# A minibinder for an HTH marR-type domain-containing protein from Chloroflexota

Target sequence: MSSDSTSFSESSRRAFGQIIHLSMRNFWHFTREQGLSMAQIIALRQLYHQGEAGGCSVSHIGERLGVTNAAVSQSLDKLVHQGLVERKENPHDRRSKQISLTLEGEKMLKKSMRVQRSWIDELSTKLSVEEQAQIESAFRLLSKKINEME

Starting binder sequence: SERERRRRIVRQLRRDFRYWLLFQEFLFADFLKENADKLGEKEREKLIKAFEKLVKLMKELFEEKIEEEYL

Backbone model:
Amino acid sequence: MSSDSTSFSESSRRAFGQIIHLSMRNFWHFTREQGLSMAQIIALRQLYHQGEAGGCSVSHIGERLGVTNAAVSQSLDKLVHQGLVERKENPHDRRSKQISLTLEGEKMLKKSMRVQRSWIDELSTKLSVEEQAQIESAFRLLSKKINEME
Amino acid sequence: SERERRRRIVRQLRRDFRYWLLFQEFLFADFLKENADKLGEKEREKLIKAFEKLVKLMKELFEEKIEEEYL
Repeated sequence: MSSDSTSFSESSRRAFGQIIHLSMRNFWHFTREQGLSMAQIIALRQLYHQGEAGGCSVSHIGERLGVTNAAVSQSLDKLVHQGLVERKENPHDRRSKQISLTLEGEKMLKKSMRVQRSWIDELSTKLSVEEQAQIESAFRLLSKKINEME
Repeated sequence: SERERRRRIVRQLRRDFRYWLLFQEFLFADFLKENADKLGEKEREKLIKAFEKLVKLMKELFEEKIEEEYL
């Protein structure tokens, strides 16, 4: 019986799409459990990424998220109230506040990163030992074949 | 109406996907930074190009699902 490359392609695309969906769903559930929106988590990530530069402006965050400064400011007010971010005066421009993570904001963000990376572990609790072995073997074969394509 | 409900759902799903995708971009940037001393310039360039292709594929698969289920 010959292999059907169309069937493999369709199955592979379906599985990858399902993985994307699981990752999005887990991210959404985490944000709800923390009482945050996805936009607020992304704002926290932006601040973490820029943290060594002495914070981040409202305009920079708004540009990154594709939203107005007013919407960013409203989201940041909620994050300040929750103790996850703080506003500080910019020593070089008193009209512009710098936004930075608090220690609690950094802790929450690191937790979100662990949750995002743990979806495979969560999946494994739903699999039998035999199913885990099958999937593991498939991943090893895939990795081997991808390495041969270099 | 049902049509308007579907449009609202699709708009929300696209927004959520965009934010999730930005989060993946941050994870990839962290990976490159954490492994900077282990990667040559050629290897780094290959990983960036591979990630760009992955992003394109993820966008295509997401939109195919939207088309099939909501449009």

All structures and outcomes here were computed, and none was checked by experiment.

## Contacts along both binder helices

With F26L installed in the first step, the binder was predicted to bind about as well as its parent, the best design so far and at this point the starting sequence. Phe26, on the binder's first helix, had rested against the target's Arg45, Gln46, His49 and Arg64, with a backbone hydrogen bond to Arg45. Leucine lost that bond and the Arg64 contact, but binder Leu27, Asp30 and Lys33 made new contacts that may have compensated. The parent stayed.

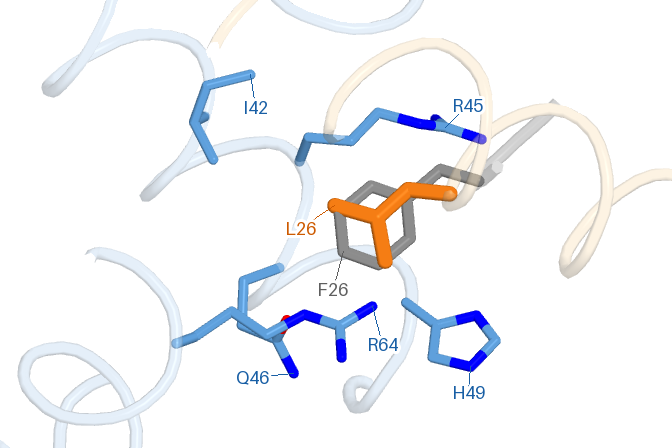
F26L beside target Arg45, Gln46, His49 and Arg64, with the old side chain gray, the new one orange and target residues blue. Throughout, dashed lines are the polar contacts of just the one model drawn; the discussion ignores those that don't recur across predictions.

K65F, on the second helix, boosted predicted binding. Lys65 had lain against the target's His21, whereas phenylalanine covered Gln18 as well, plausibly because a flat ring offers more packing surface than a flexible chain. Binder Phe17 and Phe62 also gained packing, and Glu68 formed a salt bridge with target Arg14, although binder Arg18 lost a hydrogen bond. This variant became the parent.

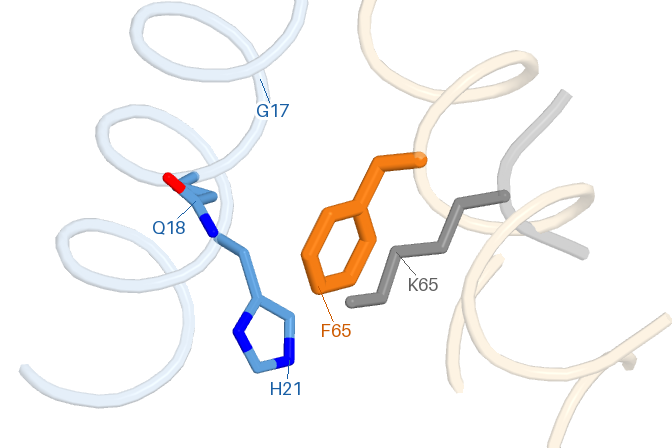
K65F with target Gly17, Gln18 and His21.

The modelled complex with the D30Q variant was less tight than the parent's. Asp30, on the first helix, had formed a salt bridge with the target's Arg45. The longer, neutral glutamine only grazed target Tyr48 and Met113, and the packing of binder Tyr19, Phe23, Phe26 and Leu27 shifted. Losing the link to Arg45 was a likely cause, and the mutation was dropped.

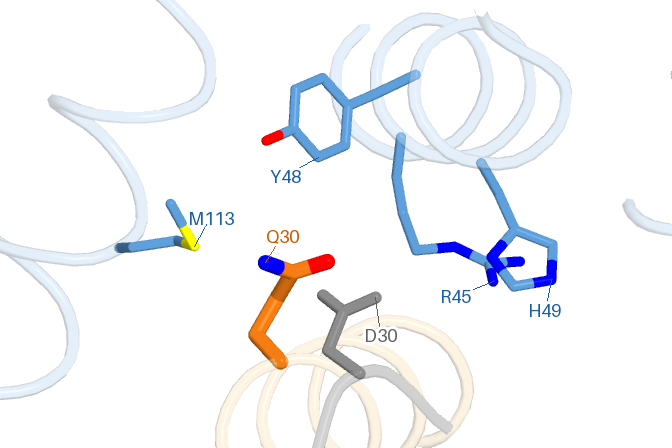
D30Q with target Arg45, Tyr48, His49 and Met113.

F23M+L61Q was predicted to be a far weaker binder and was discarded. In the parent, Phe23 on the first helix sat among the target's Phe27, Ile42, Arg45, Met113 and Gln116, while Leu61 on the second met target Arg13 and Ile20. The variant could not be placed reliably on the target, so its contacts were unknown and neither mutation could be singled out.

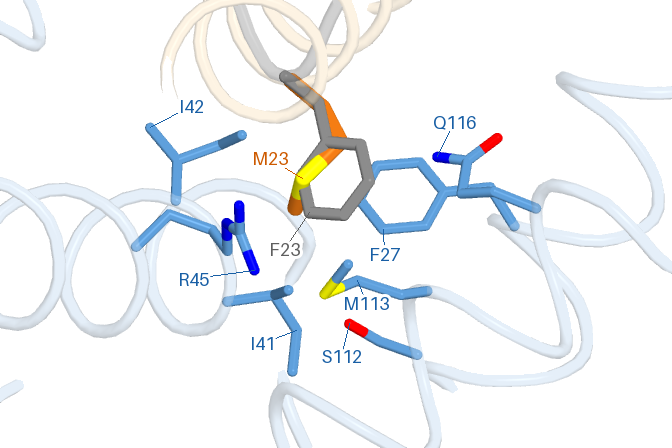
F23M with target Phe27, Ile42, Arg45, Met113 and Gln116.

With M58L installed, the binder proved inferior in the prediction. Both methionine and leucine at this second-helix position touched the target's Ile20, but binder Leu61 lost its own contact with Ile20, while Glu64 gained packing against target Arg13. A branched side chain may have fitted this shared hydrophobic patch less well than flexible methionine. Met58 was retained.

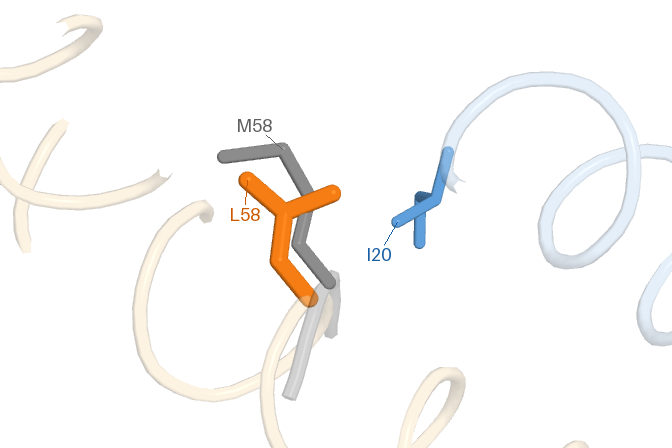
M58L with target Ile20.

L13F+F23M left predicted binding essentially as it was, and the parent stayed. Binder position 13, on the first helix, only brushed the target's Met24 after the change, much as it had brushed His21 and Met24 before. Met23 kept the phenylalanine's contacts except for target Met113. Methionine therefore seemed tolerable here, casting suspicion on L61Q in the earlier pair, although that mutation was never tried alone.

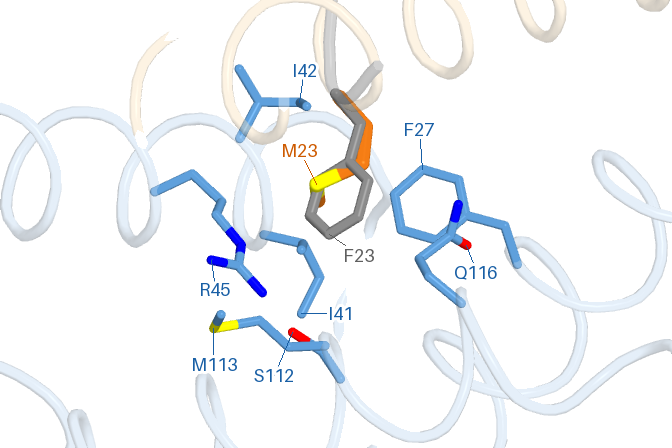
F23M with target Phe27, Ile42, Arg45, Met113 and Gln116.

The F26N+Y70D variant was computed to bind far less tightly than the parent and was set aside. Phe26 had covered the target's Arg45, Gln46 and His49, whereas Tyr70, at the end of the second helix, had hardly reached target His21. No dependable bound arrangement emerged. Replacing a well-packed ring with small, polar asparagine was the more obvious suspect, but the aspartate could also have contributed.

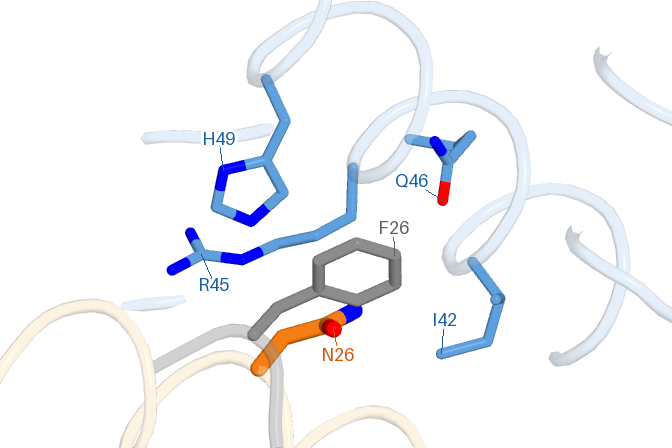
F26N with target Ile42, Arg45, Gln46 and His49.

A29N+M58L was a weaker binder in the model and was not kept. Ala29, on the first helix, had skimmed the target's His49, and asparagine made no lasting contact. Leu58 again met target Ile20. Binder Arg18 regained a hydrogen bond to the backbone of target Leu65, but Phe23 lost its packing against target Arg45. M58L had already lowered predicted binding alone, so it may have sufficed here.

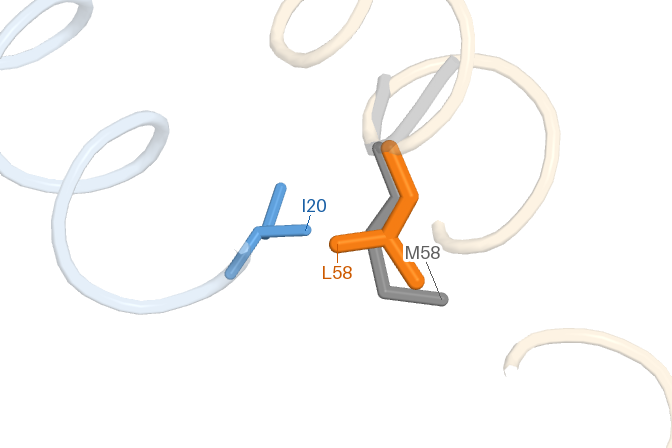
M58L with target Ile20.

## The surface around target Arg45

With F23Y+F26L installed, the binder was predicted to be superior, and it became the parent. Tyr23 kept packing against the target's Phe27, Ile42 and Arg45, lost Met113 and Gln116, and hydrogen-bonded to Ser112. Tyrosine's hydroxyl suits a hydrophobic site with a polar rim. Leu26 preserved the phenylalanine's contacts, and binder Leu27 and Asp30 gained packing, while Tyr19 and Trp20 each gave up an interaction. Since F26L alone had been neutral in an earlier parent, tyrosine was the likelier contributor, though it was not isolated.

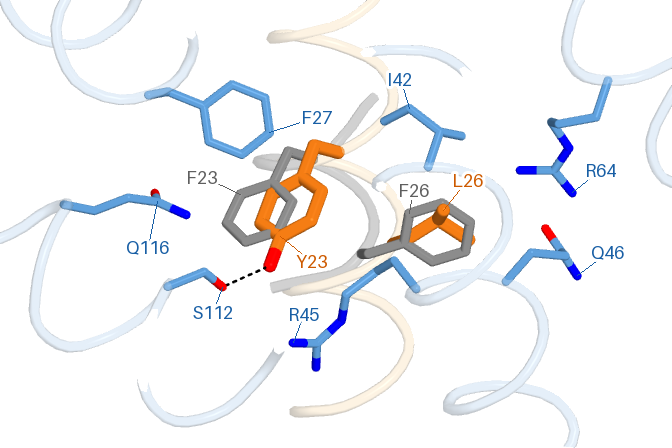
F23Y+F26L with target Phe27, Ile42, Arg45, Gln46 and Ser112.

Y23E made little difference to predicted binding. Glutamate still lay against the target's Phe27, Ile42 and Arg45, and it replaced the Ser112 hydrogen bond with one to Gln116 and a salt bridge to Arg45. Meanwhile, binder Asp30 lost its own bridge to that arginine. The charge pairing had apparently just moved, which may explain the even outcome. Tyr23 stayed.

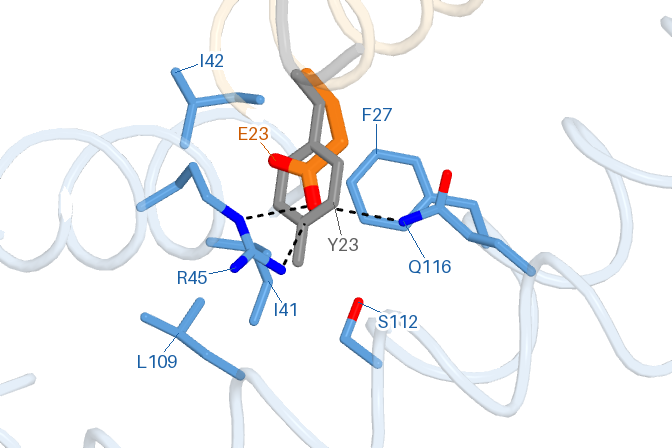
Y23E with target Phe27, Ile42, Arg45, Ser112 and Gln116.

The D30E variant formed a looser predicted complex and was dropped. In this parent, Asp30 bridged to the target's Arg45, packed against Tyr48 and His49, and hydrogen-bonded to His49. Glutamate kept the bridge and the Tyr48 contact but lost His49 altogether. Together with D30Q, this suggested that length mattered here, since preserving the charge was not enough.

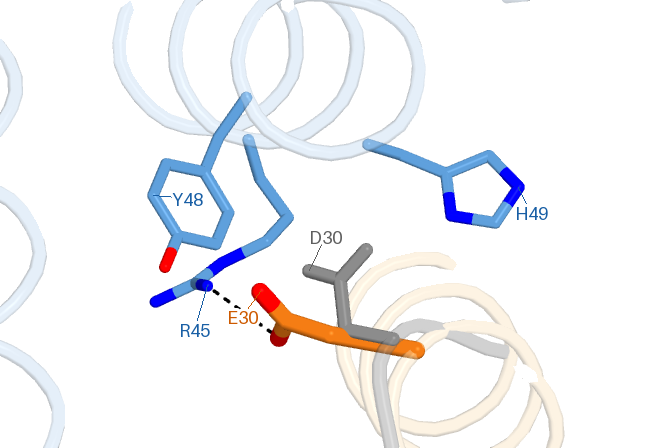
D30E with target Arg45, Tyr48 and His49.

Y23L+F65H was computed to be a weaker binder, so the parent stayed. Leu23 kept the packing against the target's Phe27, Ile42 and Arg45 but could not hydrogen-bond to Ser112, and binder Trp20 lost contact with target Phe27. His65 matched the phenylalanine's contacts with target Gly17, Gln18 and His21 and added a hydrogen bond to His21. The visible losses lay around position 23, but the more polar ring at 65 could not be excluded as a cause.

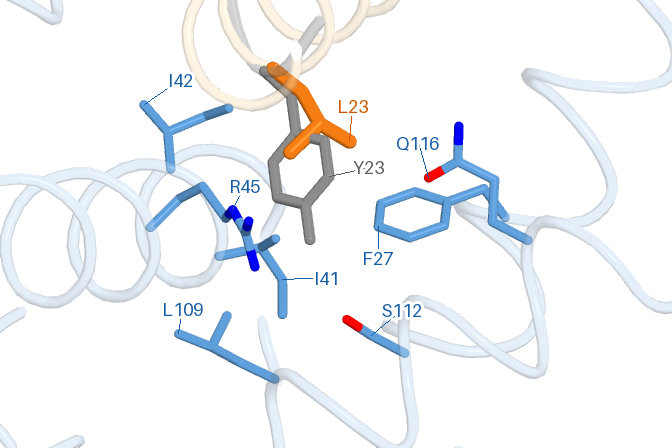
Y23L with target Phe27, Ile42, Arg45 and Ser112.

## The face from target Arg14 to Met24

With F62Y installed, the binder proved superior in the prediction and became the parent. Phe62, on the second helix, had touched only the target's Met24. Tyrosine also packed against Ile20 and His21, and it hydrogen-bonded to His21. The added hydroxyl probably found a polar partner while settling the ring more fully against the target helix.

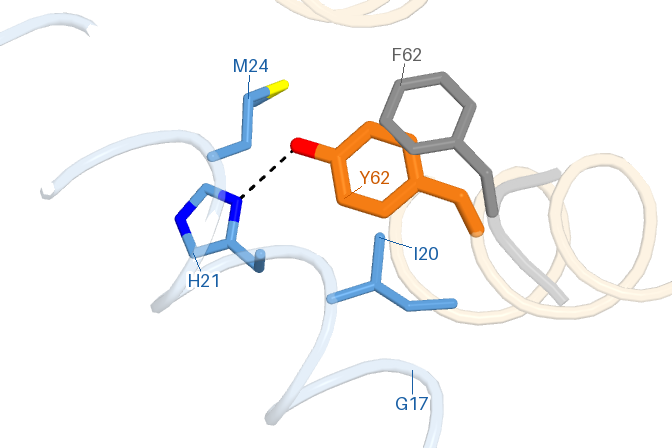
F62Y with target Ile20, His21 and Met24.

E68R left predicted binding about where it was and was not adopted. Glu68, near the end of the second helix, had packed against the target's Arg14 and formed a salt bridge with it. Arginine kept the packing but brought like charges together. That this cost so little suggested a peripheral pairing, perhaps screened by water.

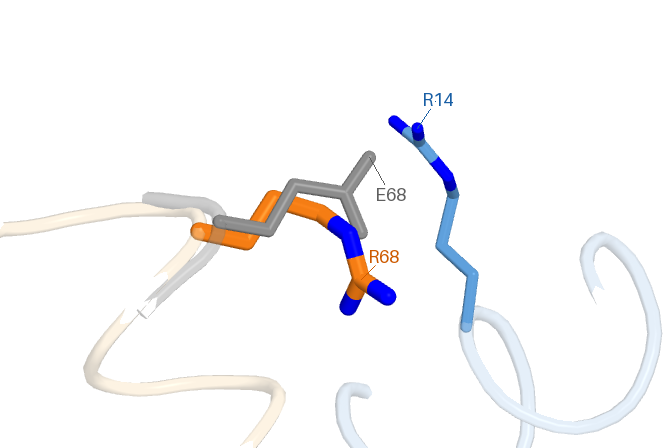
E68R with target Arg14.

## The first helix from target Trp28 to Arg64

The D16Q+E68R variant was modelled as binding about as tightly as the parent, which stayed. Asp16, on the first helix, had touched the target's Met24, Trp28 and Met38, with a backbone hydrogen bond to Trp28. Glutamine kept only the packing against Met24 and Trp28, and Arg68 again sat close to target Arg14. As E68R alone had been neutral, position 16 did not appear to need its negative charge.

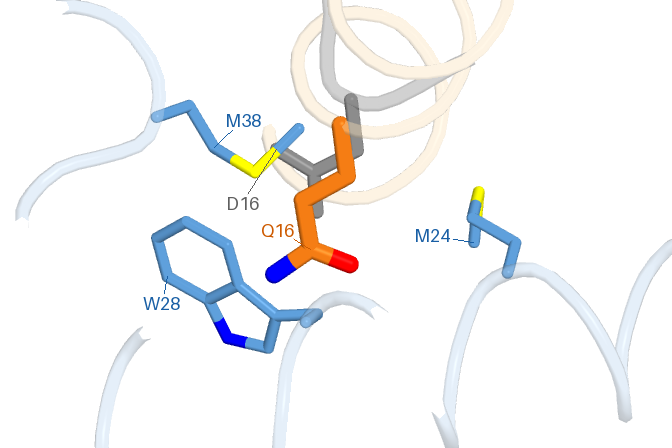
D16Q with target Met24, Trp28 and Met38.

D16I+D30T+E43R was predicted to be a stronger binder, and all three mutations entered the parent. Ile16 lost the hydrogen bond but kept the packing against the target's Met24, Trp28 and Met38, greasy neighbours that should suit it. Thr30 exchanged the salt bridge for a hydrogen bond to target Arg45, while still bonding to His49 and touching Tyr48. Position 43, on the second helix, made no lasting target contact before or after. Binder Tyr19 shifted from target Ile42 to Ala39, Trp20 regained a hydrogen bond to target Ser23, and Tyr23 reached target Ile41. No single mutation could be credited.

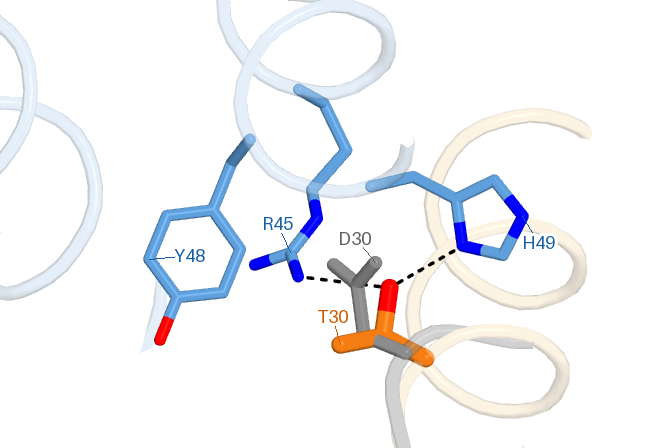
D30T with target Arg45, Tyr48 and His49.

With L27V installed, the binder was equivalent in the prediction, so Leu27 stayed. Both side chains at this first-helix position lay against the target's Arg45 and Met113. Contact with target Arg64 passed from binder Leu22 to Leu26, and Ile16 lost target Met38. The smaller aliphatic side chain seemed sufficient here.

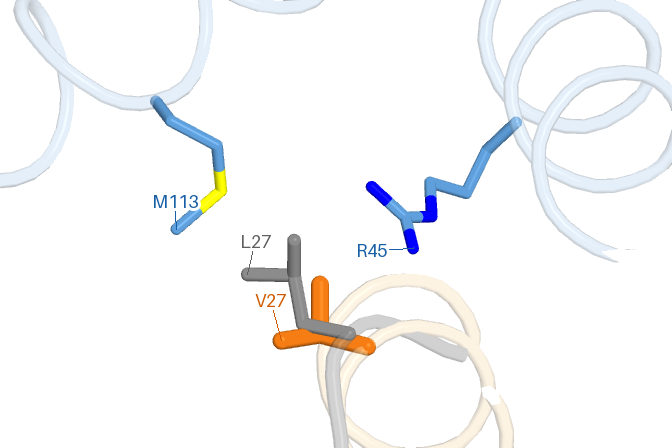
L27V with target Arg45 and Met113.

I16L+L26F+E64Q reduced predicted binding and was discarded. Leu16 kept the isoleucine's contacts. Phe26 added the target's Ile42 and Arg64 to Arg45 and Gln46, but binder Leu22 lost target Arg64, Leu27 lost target Arg45, and Lys33 lost a hydrogen bond to the backbone of target Gln50. On the second helix, Gln64 scarcely met target Arg13, with which Glu64 had formed a salt bridge. Crowding by the ring or the missing bridge could each have been responsible.

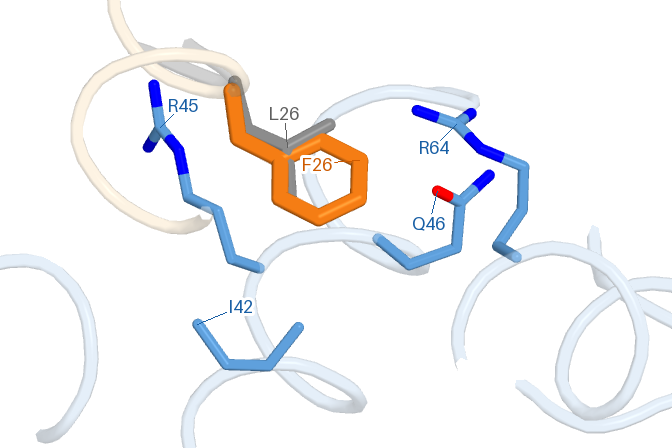
L26F with target Ile42, Arg45, Gln46 and Arg64.

## The whole interface

The best design carried D16I+F23Y+F26L+D30T+E43R+F62Y+K65F. It was predicted to bind far better than the starting sequence, with a confidently modelled interface.

Final binder sequence: SERERRRRIVRQLRRIFRYWLLYQELLFATFLKENADKLGEKRREKLIKAFEKLVKLMKELYEEFIEEEYL

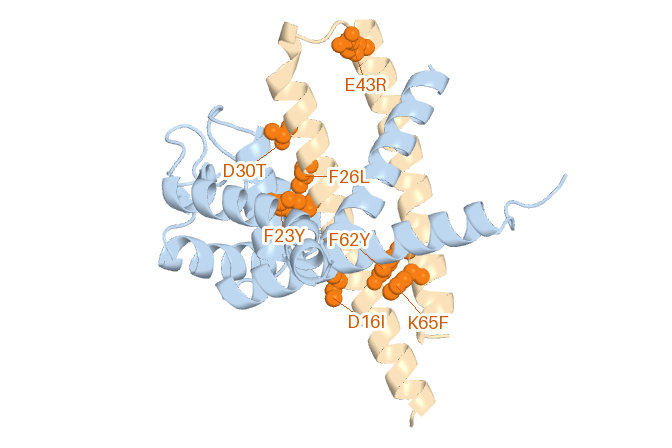
The final complex, with the target pale blue, the binder pale orange and side chains that differ from the start shown as orange spheres.

On the binder's first helix, the predictions favored a mostly hydrophobic face with well-placed polar groups. Ile16, Phe17, Tyr19, Trp20 and Leu22 covered the target's Ile20, Met24, Phe27, Trp28, Met38 and Ile42, though of these positions only 16 was varied. Position 23 needed to pack against target Phe27, Ile42 and Arg45. Tyrosine did so while bonding to Ser112, and glutamate did about as well with other polar partners. Medium-sized aliphatic residues sufficed at 26 and 27. Position 30 favored a short polar side chain, aspartate or threonine, able to reach both target Arg45 and His49.

On the second helix, the predictions favored Met58 and Leu61 against target Ile20, tyrosine at 62 bonding to target His21, and phenylalanine at 65 over target Gly17, Gln18 and His21. Binder Glu60 and Glu64 paired with target Arg13, and Glu68 and Glu69 with Arg14, although the charge at 68 seemed dispensable.

The predictions argued against the longer glutamine or glutamate at binder position 30 and against leucine at 58. They also advised caution with polar replacements at 26 and 61, since the largest predicted losses involved these, albeit always alongside another mutation.